# Refining a Nanobody Against Dihydroneopterin Aldolase, One Mutation at a Time

The target was 7,8-dihydroneopterin aldolase from an unclassified gammaproteobacterium, an enzyme of folate biosynthesis. The binder was a nanobody, a single antibody domain that contacts its target mainly through three loops, CDR1, CDR2 and CDR3. Nothing here was tested at the bench: the structures were computed, and every effect on binding is a model's prediction.

Target sequence: MDKVFIKSLEVETIIGIWESEKKTKQKIILDIEISVDAKSASLKDTIDATINYQKVAERIIDFTSNSSFQLVETLAEAICEIILDEFLSKWVKVTVTKIKAVKDVSFVGVTIERTQEK

Starting nanobody: QVQLVESGGGLVQVGGSLRLSCVVSGSDADFLAMGWYRQAPGKRREMVADIGRRPRQYYAGSVKGRFTISRDNAKKTSYLQMNNVKPEDTGVYYCRLYVGEEYWGQGTQVTVSS

The two are predicted to dock like this:
């Protein structure tokens, strides 16, 4: 499967179930993979023939930085839906990582994979 | 050719309500994924609410429980119901459509007064 990717996208957002987390933005890490048809895109060699990863990053930074979800799962689902709906991708994989959210653990998070079903 | 036109802005008292509308016109543009943004004086434009194809609704933390986004696909219209408004809700409200390309409306002013 051909993919465009965005790795280690750092965003500050309000996320978590604890009252202290609801008051202050924390840095999280997003990893995003999006299906593309690289062969077809290469035939036209234009940005409108593929996924514009700059526009994806800008959209997701803006959405995430303004969000205030409790669960990483909810944020990950929202990001998947945005990418499938707005960038017309057939497949997306999103990992949301919290940093040092658990004692003695550097990273915890969720990975969600979704496909266009409708 | 695709155009977004916001309406419904105006003056509203603290604790009051307004309903904003955004009508999409143009050829056969896909309407199903839209958002509302706002920009207060001297601040960056910020997301307020999003509605997606699997009709999930997402809200900025500052408006959760007070604002509701909805849409009428037959009328190609998105709505933002603003309840219990606060002074910090003052700003220009923009609707946004993204389907391969990004489209913005011209904005509608909302002013919250005491």
């Amino acid at each position: 499967m051909d993919k465009v990717f965005i790795k280690s996208l750092e965003v500050e957002t309000i996320i978590g179930i604890w009252e202290s987390e609801k008051k202050t933005k924390q840095k999280i890490i997003l990893d995003i993979e999006i299906s593309v048809d690289a062969k077809s895109a290469s035939l036209k060699d234009t940005i409108d023939a593929t996924i514009n990863y700059q526009k994806v990053a800008e959209r997701i930074i803006d959405f995430t930085s303004n969000s205030s979800f409790q669960l990483v799962e909810t944020l990950a689902e929202a990001i998947c839906e945005i990418i499938l709906d707005e960038f017309l991708s057939k497949w997306v994989k999103v990992t949301v990582t919290k940093i040092k959210a658990v004692k003695d653990v550097s990273f915890v998070g969720v990975t969600i994979e979704r496909t266009q079903e409708k | 050719q695709v155009q977004l036109v916001e309406s419904g802005g105006g003056l509203v008292q603290v604790g009051g309500s307004l309903r904003l509308s955004c009508v999409v016109s143009g050829s056969d543009a896909d309407f199903l994924a839209m958002g509302w943004y706002r920009q207060a004086p001297g601040k960056r434009r910020e997301m307020v609410a999003d509605i997606g194809r699997r009709p999930r609704q997402y809200y900025a933390g500052s408006v959760k429980g007070r604002f509701t986004i909805s849409r009428d696909n037959a009328k190609k219209t998105s709505y933002l119901q603003m309840n219990n408004v606060k002074p910090e809700d003052t700003g220009v409200y923009y609707c946004r459509l993204y389907v391969g390309e990004e489209y913005w409306g011209q904005g509608t002013q909302v002013t919250v007064s005491s």

Residues are numbered sequentially along each chain as shown, not by an antibody numbering scheme.

In its modelled pose, the starting nanobody sat against a helical face of the target rich in acidic residues: Glu77, Glu81, Asp85 and Glu86. CDR2 supplied much of the contact. Binder Arg56 formed a salt bridge with target Glu77, while the backbones of binder Arg53 and Arg54 hydrogen-bonded to Asp85 and Glu81. Binder Tyr58 packed against target Phe63, Phe69 and Ala78 and hydrogen-bonded to Glu81. Nearby, binder Asp50 paired with target Arg59, a basic residue at the edge of the acidic face.

CDR3 added Tyr98, packed on target Glu86, and Gly100, whose backbone bonded to the backbone of the same residue. Binder Arg96 lay against target Arg59 despite their matching charges. Framework residues Tyr37, Met47, Gly61 and Lys64 completed the contact.

Each design below was made from the parent, meaning the best design so far. A mutation was carried forward only if its design replaced the parent. Each heading names the change, so it is worth pausing there to predict the result.

## 1. Tyr58Asp + Tyr98Gly

Computed for Tyr58Asp + Tyr98Gly: roughly unaltered binding to the target. The parent stayed as it was.

In CDR2, Tyr58 had packed on target Phe63, Phe69 and Ala78 and hydrogen-bonded to Glu81; Asp58 kept only the two phenylalanines. In CDR3, Tyr98 had packed on Glu86, whereas Gly98 made only slight contact there. Elsewhere, binder Arg54 gained a salt bridge with Glu81, but Arg56 lost its own with Glu77. These gains and losses may have offset each other, and the pair cannot be separated.

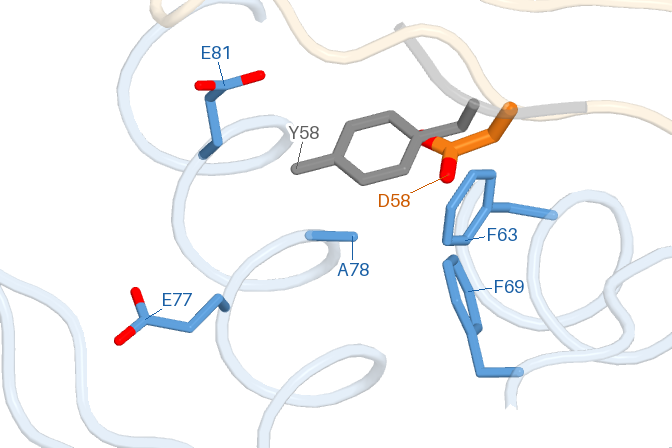
Tyr58Asp, with the old side chain in gray, the new one in orange and target residues, including Phe63, Phe69 and Glu81, in blue. Here and below, any dashes link polar atoms that lie close in one sampled model; the text goes by what most predictions agree on, which may be fewer bonds.

## 2. Arg56Lys + Arg96Tyr

In silico, the affinity of the Arg56Lys + Arg96Tyr variant declined sharply relative to the parent, which was kept.

In the parent, Arg56 of CDR2 bridged to target Glu77 and packed on Glu81, while Arg96 of CDR3 lay against target Arg59. The model could not place the double mutant reliably, so its new contacts cannot be read. Removing Arg96 did take away a like-charge encounter with Arg59, yet no benefit appeared. Which change did the harm is unresolved.

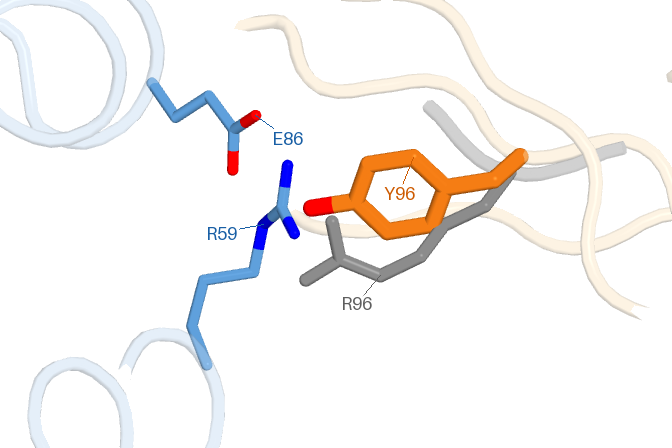
Arg96Tyr, laid onto the earlier design's pose, with target residues Arg59 and Glu86.

## 3. Tyr58Val

With Tyr58Val, the predicted hold of the binder on the target tightened. This design became the new parent, carrying Val58 forward.

Tyr58 had combined packing on target Phe63, Phe69 and Ala78 with a hydrogen bond to Glu81. Val58 gave up that bond and packed on Phe63, Ser67 and Phe69. The whole pose shifted, and binder Arg56 exchanged its Glu77 salt bridge for packing on Phe69 and Ala78. A plausible reason for the gain is that a compact, greasy side chain suits the two phenylalanines, although the shift in pose may also have contributed.

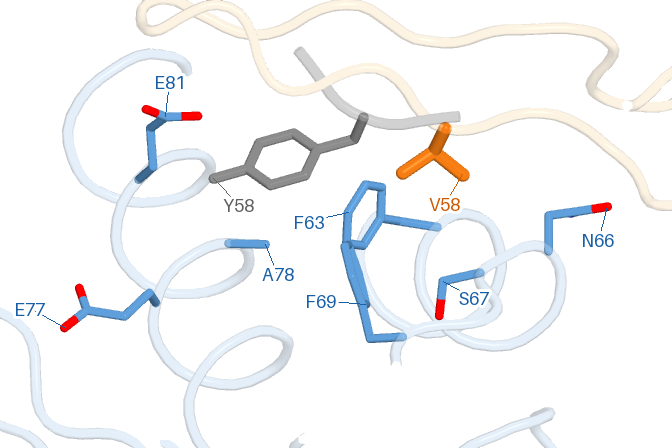
Tyr58Val, near target residues Phe63, Ser67, Phe69 and Glu81.

## 4. Arg53Ser

Introduced into this binder, Arg53Ser was a large setback for predicted binding. The parent, with Val58, was retained.

Arg53 sits in CDR2, facing the acidic helix. In the new parent it packed on target Glu81 and formed a salt bridge with Asp85. Ser53 managed only a hydrogen bond to Asp85, and binder Arg56 lost its packing on Phe69. The likely cause is the loss of positive charge: serine is polar, but it cannot neutralize an acidic partner.

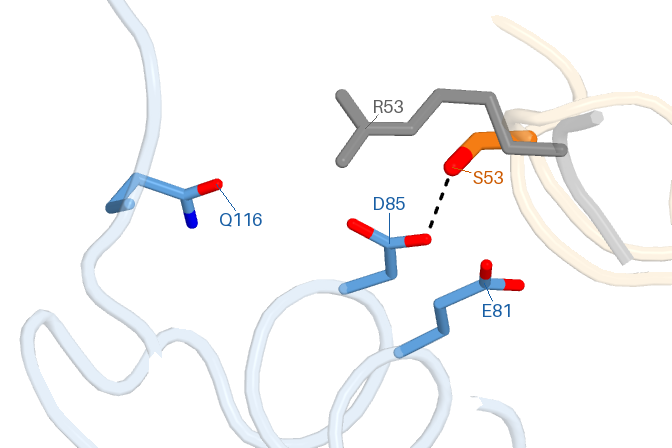
Arg53Ser, near target residues Glu81, Asp85 and Gln116.

## 5. Arg56Lys

Should Arg56Lys be made, recognition of the target was expected to deteriorate. The parent did not change.

Here the lysine from the second design was tried without its partner, now alongside Val58. Arg56 had packed on target Phe69 and Ala78 and bridged to Glu81; Lys56 kept only the packing on Phe69. Binder Met47 and Val58 each gained a contact, with Asp62 and Asn66 respectively, but this did not rescue the design. Lysine carries the same charge as arginine, so the loss probably reflects the missing contacts with Glu81 and Ala78 rather than the charge itself.

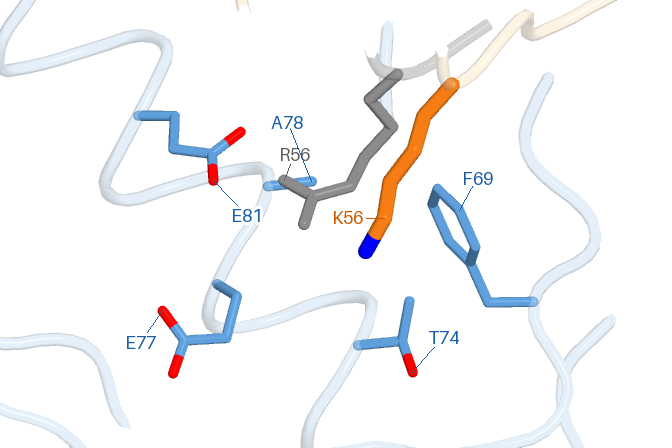
Arg56Lys, near target residues Phe69, Ala78 and Glu81.

## 6. Leu32Val + Gly100Ser

Computed for Leu32Val + Gly100Ser: weaker binding to the target. Neither mutation was carried forward.

Residue 32, in CDR1, had no steady contact with the target as leucine or as valine. Residue 100, in CDR3, kept its backbone-to-backbone hydrogen bond with target Glu86 after glycine became serine. The listed contacts therefore do not explain the decline, and the two mutations were not tested apart.

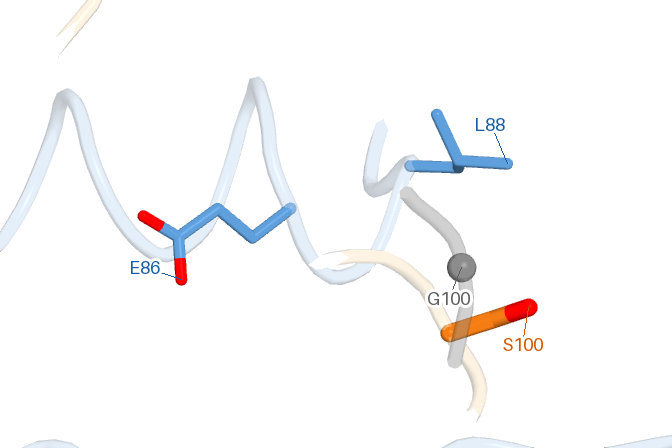
Gly100Ser, near target residues Glu86 and Leu88.

## 7. Arg53Asn

In silico, the Arg53Asn variant's affinity declined relative to the parent, which remained in place.

This was a second neutral, polar replacement at position 53. Arginine had packed on target Glu81 and bridged to Asp85, while Asn53 only brushed against both. As with serine, the probable reason is that an uncharged side chain cannot replace the salt bridge. The predicted loss was plain, though not as large as serine's.

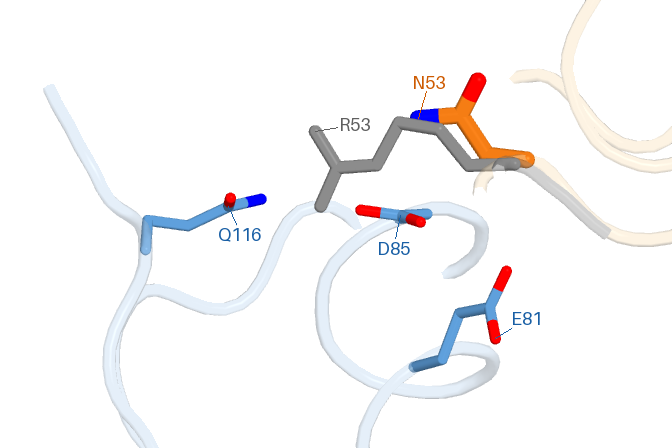
Arg53Asn, near target residues Glu81, Asp85 and Gln116.

## 8. Tyr59Ile + Val99Arg

With Tyr59Ile + Val99Arg, the predicted hold of the binder on the target tightened. Both mutations joined Val58 in the new parent.

At the end of CDR2, residue 59 made only slight contact with target Asn66 both before and after the change. In CDR3, Val99 had barely met Glu86, whereas the side chain of Arg99 hydrogen-bonded to the backbone of Asp85 and packed on Leu88. Met47 and Val58 of the binder also gained contacts, with Asp62 and Asn66. The longer, polar arginine offers the more visible explanation, but isoleucine's share was never isolated.

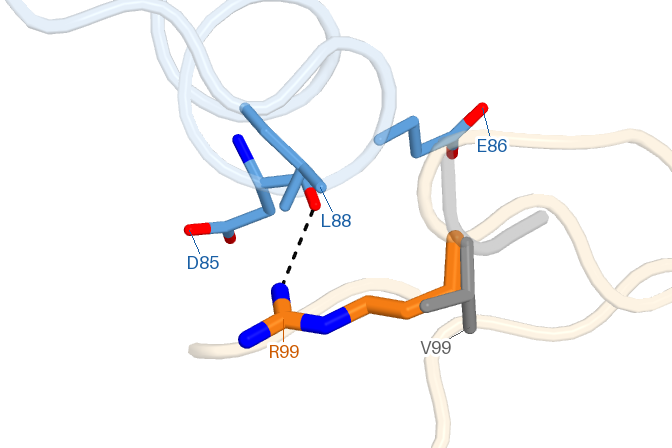
Val99Arg, near target residues Asp85, Glu86 and Leu88.

## 9. Arg56Gly

Introduced into this binder, Arg56Gly was a setback for predicted binding, and the parent kept its arginine.

Arg56 had packed on target Ala78 and formed a salt bridge with Glu81. Gly56 made no steady contact at all. Glycine has no side chain with which to reach the helix, so the loss of both interactions is the likely reason.

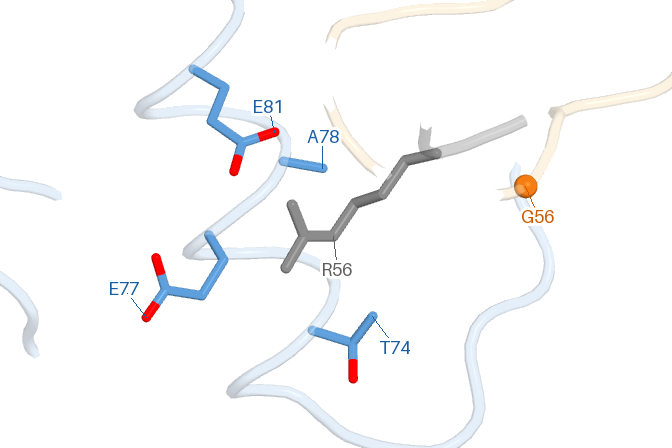
Arg56Gly, near target residues Thr74, Glu77, Ala78 and Glu81.

## 10. Tyr98Ala

Should Tyr98Ala be made, recognition of the target was predicted to improve. Ala98 therefore joined Val58, Ile59 and Arg99 in the parent.

Tyr98, in CDR3, had packed on target Glu86 and Phe87; Ala98 kept only Glu86. Binder Glu102 also lost a salt bridge with target Lys55. In CDR2, however, the backbones of Arg53 and Arg54 both gained hydrogen bonds to Glu81, and Arg53 packed on Asp85. The smaller side chain may have let CDR2 settle more closely, though that is an inference from the altered contacts.

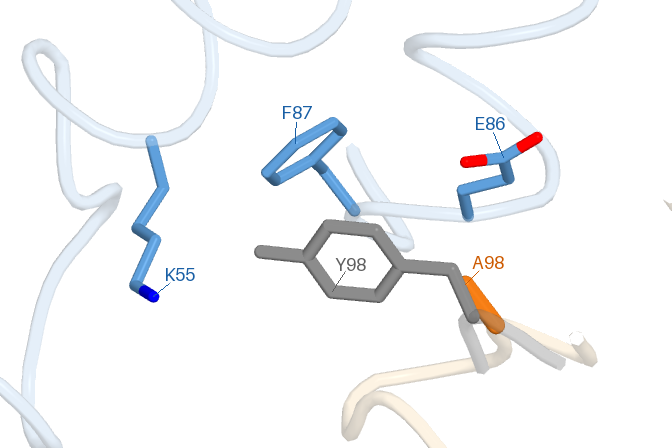
Tyr98Ala, near target residues Lys55, Glu86 and Phe87.

## 11. Phe31Asn

Computed for Phe31Asn: roughly unaltered binding to the target. The parent kept its phenylalanine.

Phe31, in CDR1, had packed on target Asp85, and Asn31 made no steady contact. Losing this contact cost little in the prediction, perhaps because an aromatic ring gains little from an acidic neighbor.

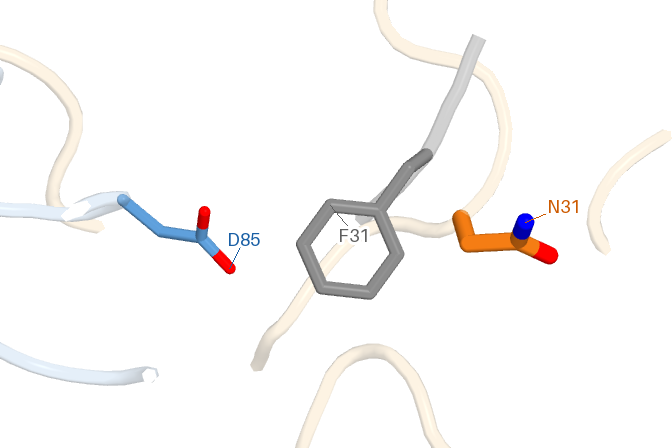
Phe31Asn, near target residue Asp85.

## 12. Asp50Glu + Ile59Ser

In silico, the affinity of the Asp50Glu + Ile59Ser variant declined sharply relative to the parent, and neither mutation was kept.

Asp50, in CDR2, had bridged to target Arg59 and packed on Phe63. Glu50 preserved the salt bridge but lost the packing and came close to Glu86, which carries the same charge. Ser59, like Ile59, barely met Asn66. Binder Tyr37 also lost its hydrogen bond to Asp62. The longer acid's approach to Glu86 may have hurt, but the contribution of Ser59 remains unknown.

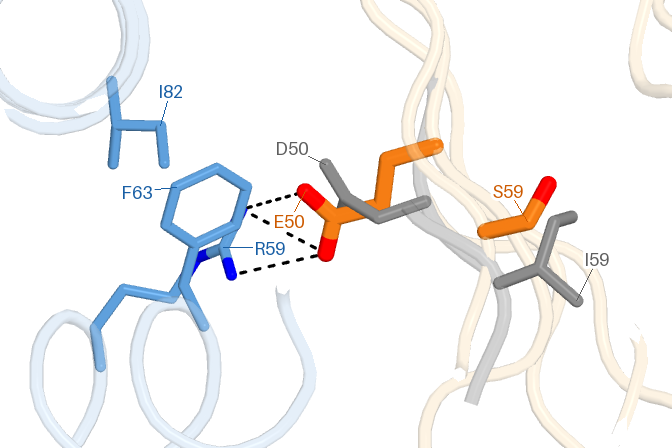
Asp50Glu and Ile59Ser, near target residues Arg59, Phe63 and Ile82.

## 13. Arg53Thr + Gly100Leu

With Arg53Thr + Gly100Leu, the predicted hold of the binder on the target loosened greatly. The parent was unchanged.

By this stage Arg53 formed salt bridges with both target Asp85 and Glu117, packed on Glu81 and Asp85, and hydrogen-bonded to Glu81 through its backbone. Thr53 retained only a hydrogen bond to Glu81. Leu100 kept the CDR3 backbone bond to Glu86 and added packing on Leu88. The missing charge at position 53 is a reasonable suspect, as it was for serine and asparagine, but leucine's effect was not separated.

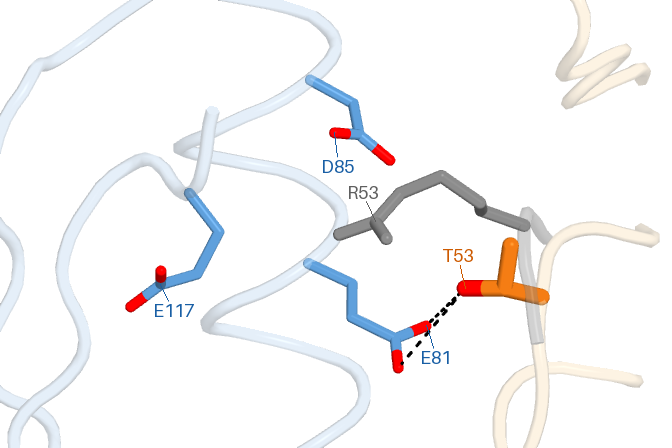
Arg53Thr, near target residues Glu81, Asp85 and Glu117.

## 14. Arg54Asn + Arg56His

Introduced into this binder, Arg54Asn + Arg56His was close to a neutral change for predicted binding. Both arginines stayed in the parent.

Arg54 had bridged to target Glu117 and packed on Glu81; Asn54 kept only the backbone hydrogen bond to Glu81. Arg56 had packed on Glu77 and Ala78 and bridged to Glu81, while His56 made no steady contact. Binder Arg53 also lost packing on Asp85. So many losses would suggest a weaker design, and the contacts do not explain why the prediction barely moved.

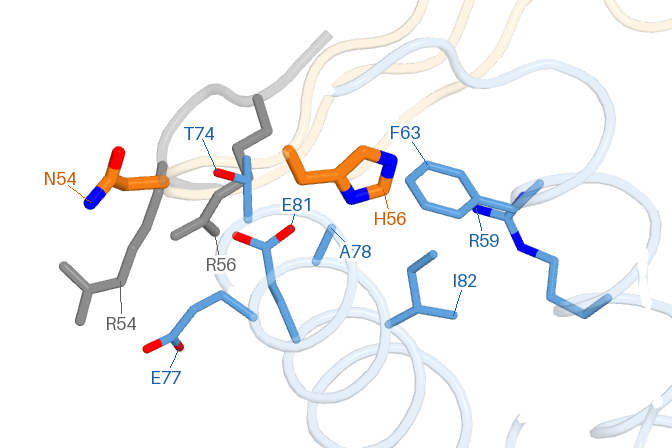
Arg54Asn and Arg56His, near target residues including Glu77, Ala78 and Glu81.

## 15. Asp50Gly + Val58Pro

Should Asp50Gly + Val58Pro be made, recognition of the target was expected to deteriorate severely. The parent kept Asp50 and Val58.

Gly50 lost both the salt bridge with target Arg59 and the packing on Phe63. Pro58 still packed on Phe63 and Asn66 but no longer on Ser67 or Phe69. Binder Arg54 gained a salt bridge with Glu77, while Arg53 lost its backbone bond to Glu81. Removing the acid that faced Arg59 probably contributed, though the two mutations cannot be weighed separately.

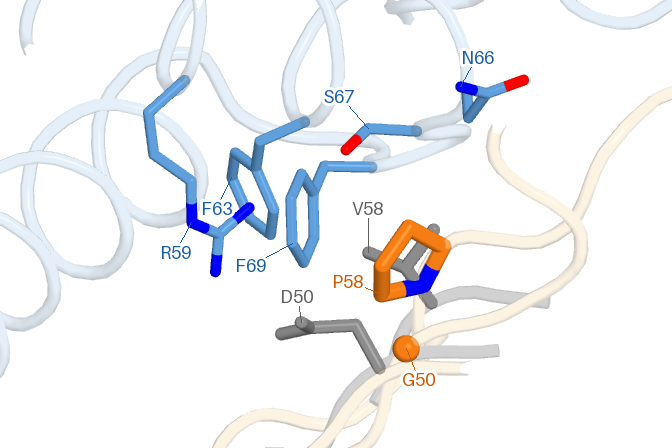
Asp50Gly and Val58Pro, near target residues Arg59, Phe63, Asn66, Ser67 and Phe69.

## 16. Arg54Lys

Computed for Arg54Lys: roughly unaltered binding to the target. The parent retained Arg54.

Lys54 preserved the packing on target Glu81 and the salt bridge with Glu117, losing only the backbone hydrogen bond to Glu81. Binder Arg53 also lost packing on Asp85. Lysine's matching positive charge probably accounts for most of what was preserved.

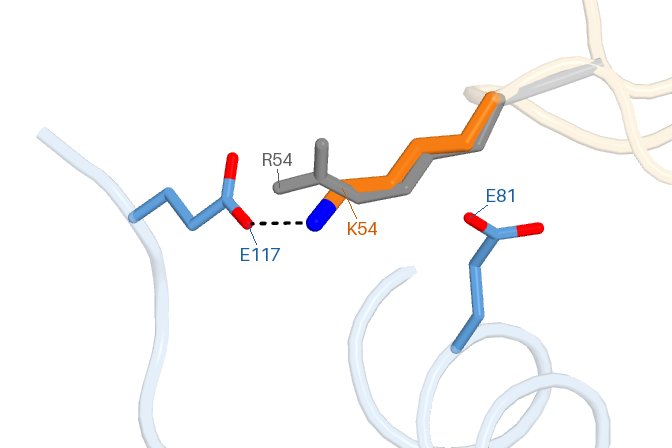
Arg54Lys, near target residues Glu81 and Glu117.

## 17. Arg56Phe

In silico, the Arg56Phe variant's affinity was about on par with the parent's, so Arg56 was not replaced.

Phe56 gave up the salt bridge with target Glu81 but packed on Thr74, Glu77, Ala78 and Glu81. Neighboring binder residues Asp50, Arg53 and Arg54 each lost some packing. The broad contact of a large aromatic ring may have compensated for the lost charge, something glycine could not do.

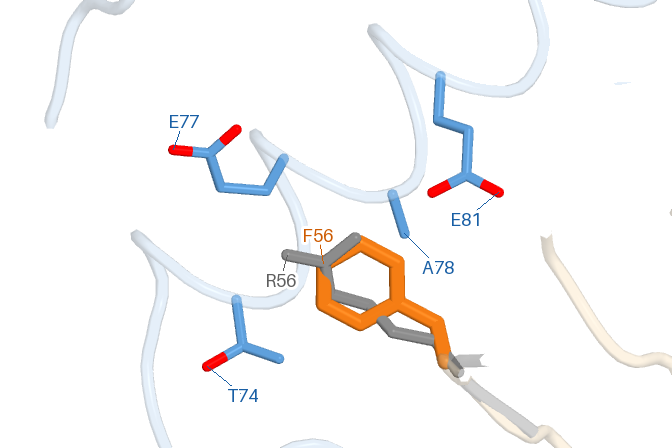
Arg56Phe, near target residues Thr74, Glu77, Ala78 and Glu81.

## 18. Asp50Ser

With Asp50Ser, the predicted hold of the binder on the target loosened. Asp50 remained in the parent.

This design tested position 50 alone. Ser50 replaced the salt bridge to target Arg59 with a hydrogen bond and lost the packing on Phe63. Binder Glu102 regained its salt bridge with Lys55, but Tyr37 lost its bond to Asp62 and Arg53 its backbone bond to Glu81. The likeliest reason is that neutral serine pairs less strongly with a basic arginine than aspartate does.

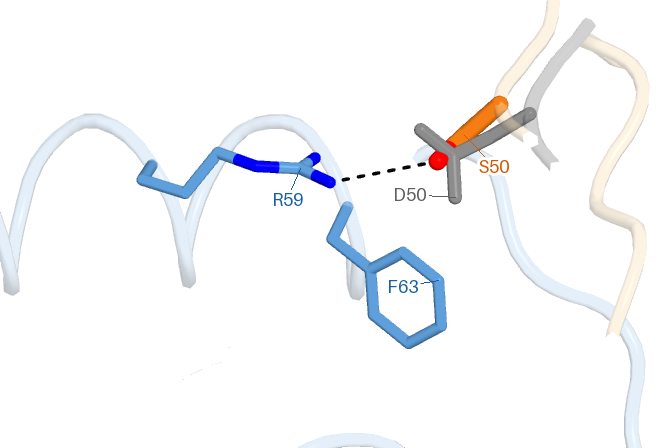
Asp50Ser, near target residues Arg59 and Phe63.

## 19. Arg56Thr + Val58Tyr

Introduced into this binder, Arg56Thr + Val58Tyr was a large setback for predicted binding, and the parent stood.

Thr56 barely met target Glu81, losing the salt bridge and the packing on Glu77 and Ala78. Tyr58, the original residue, recovered its hydrogen bond to Glu81 and its packing on Phe63, Phe69 and Ala78. Binder Asp50 also lost its packing on Phe63 and came close to like-charged Glu86. The small threonine may have left too little contact with the helix, but the two changes were not separated.

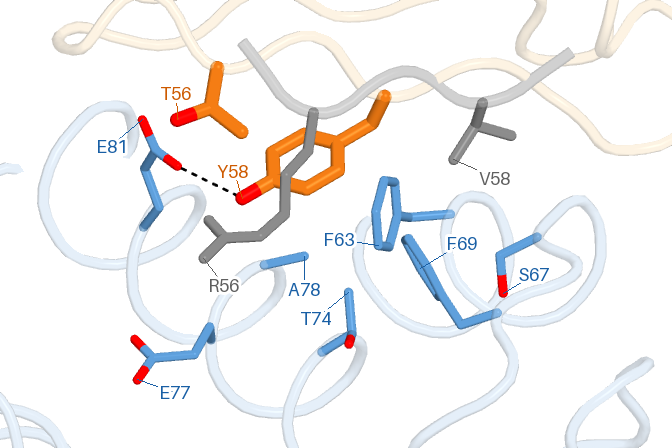
Arg56Thr and Val58Tyr, near target residues including Phe63, Phe69, Ala78 and Glu81.

## The final design

The best design was the parent that emerged from the tenth round. It carried Tyr58Val, Tyr59Ile, Tyr98Ala and Val99Arg, and was predicted to bind far better than the starting nanobody. The model placed its interface with confidence.

Final nanobody: QVQLVESGGGLVQVGGSLRLSCVVSGSDADFLAMGWYRQAPGKRREMVADIGRRPRQVIAGSVKGRFTISRDNAKKTSYLQMNNVKPEDTGVYYCRLARGEEYWGQGTQVTVSS

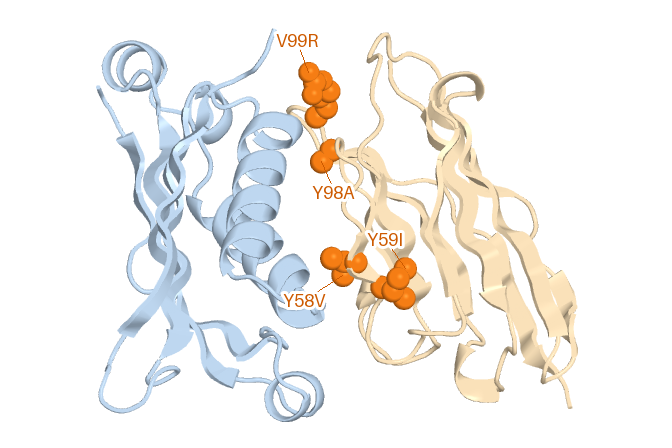
The whole final complex, with the target in pale blue, the binder in pale orange and the side chains that differ from the start as orange spheres.

## What this target wants from a binder

The predictions favor a basic CDR2 set against the target's acidic face. Position 53 has the clearest need: arginine reaches Asp85 and Glu117, and serine and asparagine each weakened the predicted binding alone. Threonine did so too, alongside another mutation. Position 54 looks more forgiving, since lysine was nearly equivalent and asparagine was tolerated alongside a change at 56.

Position 56 favors a side chain that can cover the helix around Ala78 and Glu81. Arginine does this, and phenylalanine came close by packing alone. Lysine and glycine were weaker as single changes. Histidine's neutral result, seen only in a pair, warns against a stricter rule.

Position 50 favors aspartate, which pairs with target Arg59. Serine was weaker on its own; glutamate and glycine fared badly, but only in combinations. At position 58, compact, greasy valine suits Phe63 and Phe69 better than tyrosine did in the direct comparison. Proline there remains unproven, because it was tried only with a second mutation.

In CDR3, the predictions favor a small alanine at 98. Arginine at 99 is promising for its contacts with Asp85 and Leu88, though it arrived together with Ile59. Glycine at 100 is the cautious choice, since both replacements appeared in weaker pairs.

What to avoid, then, is losing the positive charge at 53, trimming 56 to a side chain too small to cover the helix, or neutralizing the acid at 50. A contact count alone is also a poor guide: Phe31 lost its contact at almost no predicted cost, and Tyr98Ala gave up packing yet improved the prediction.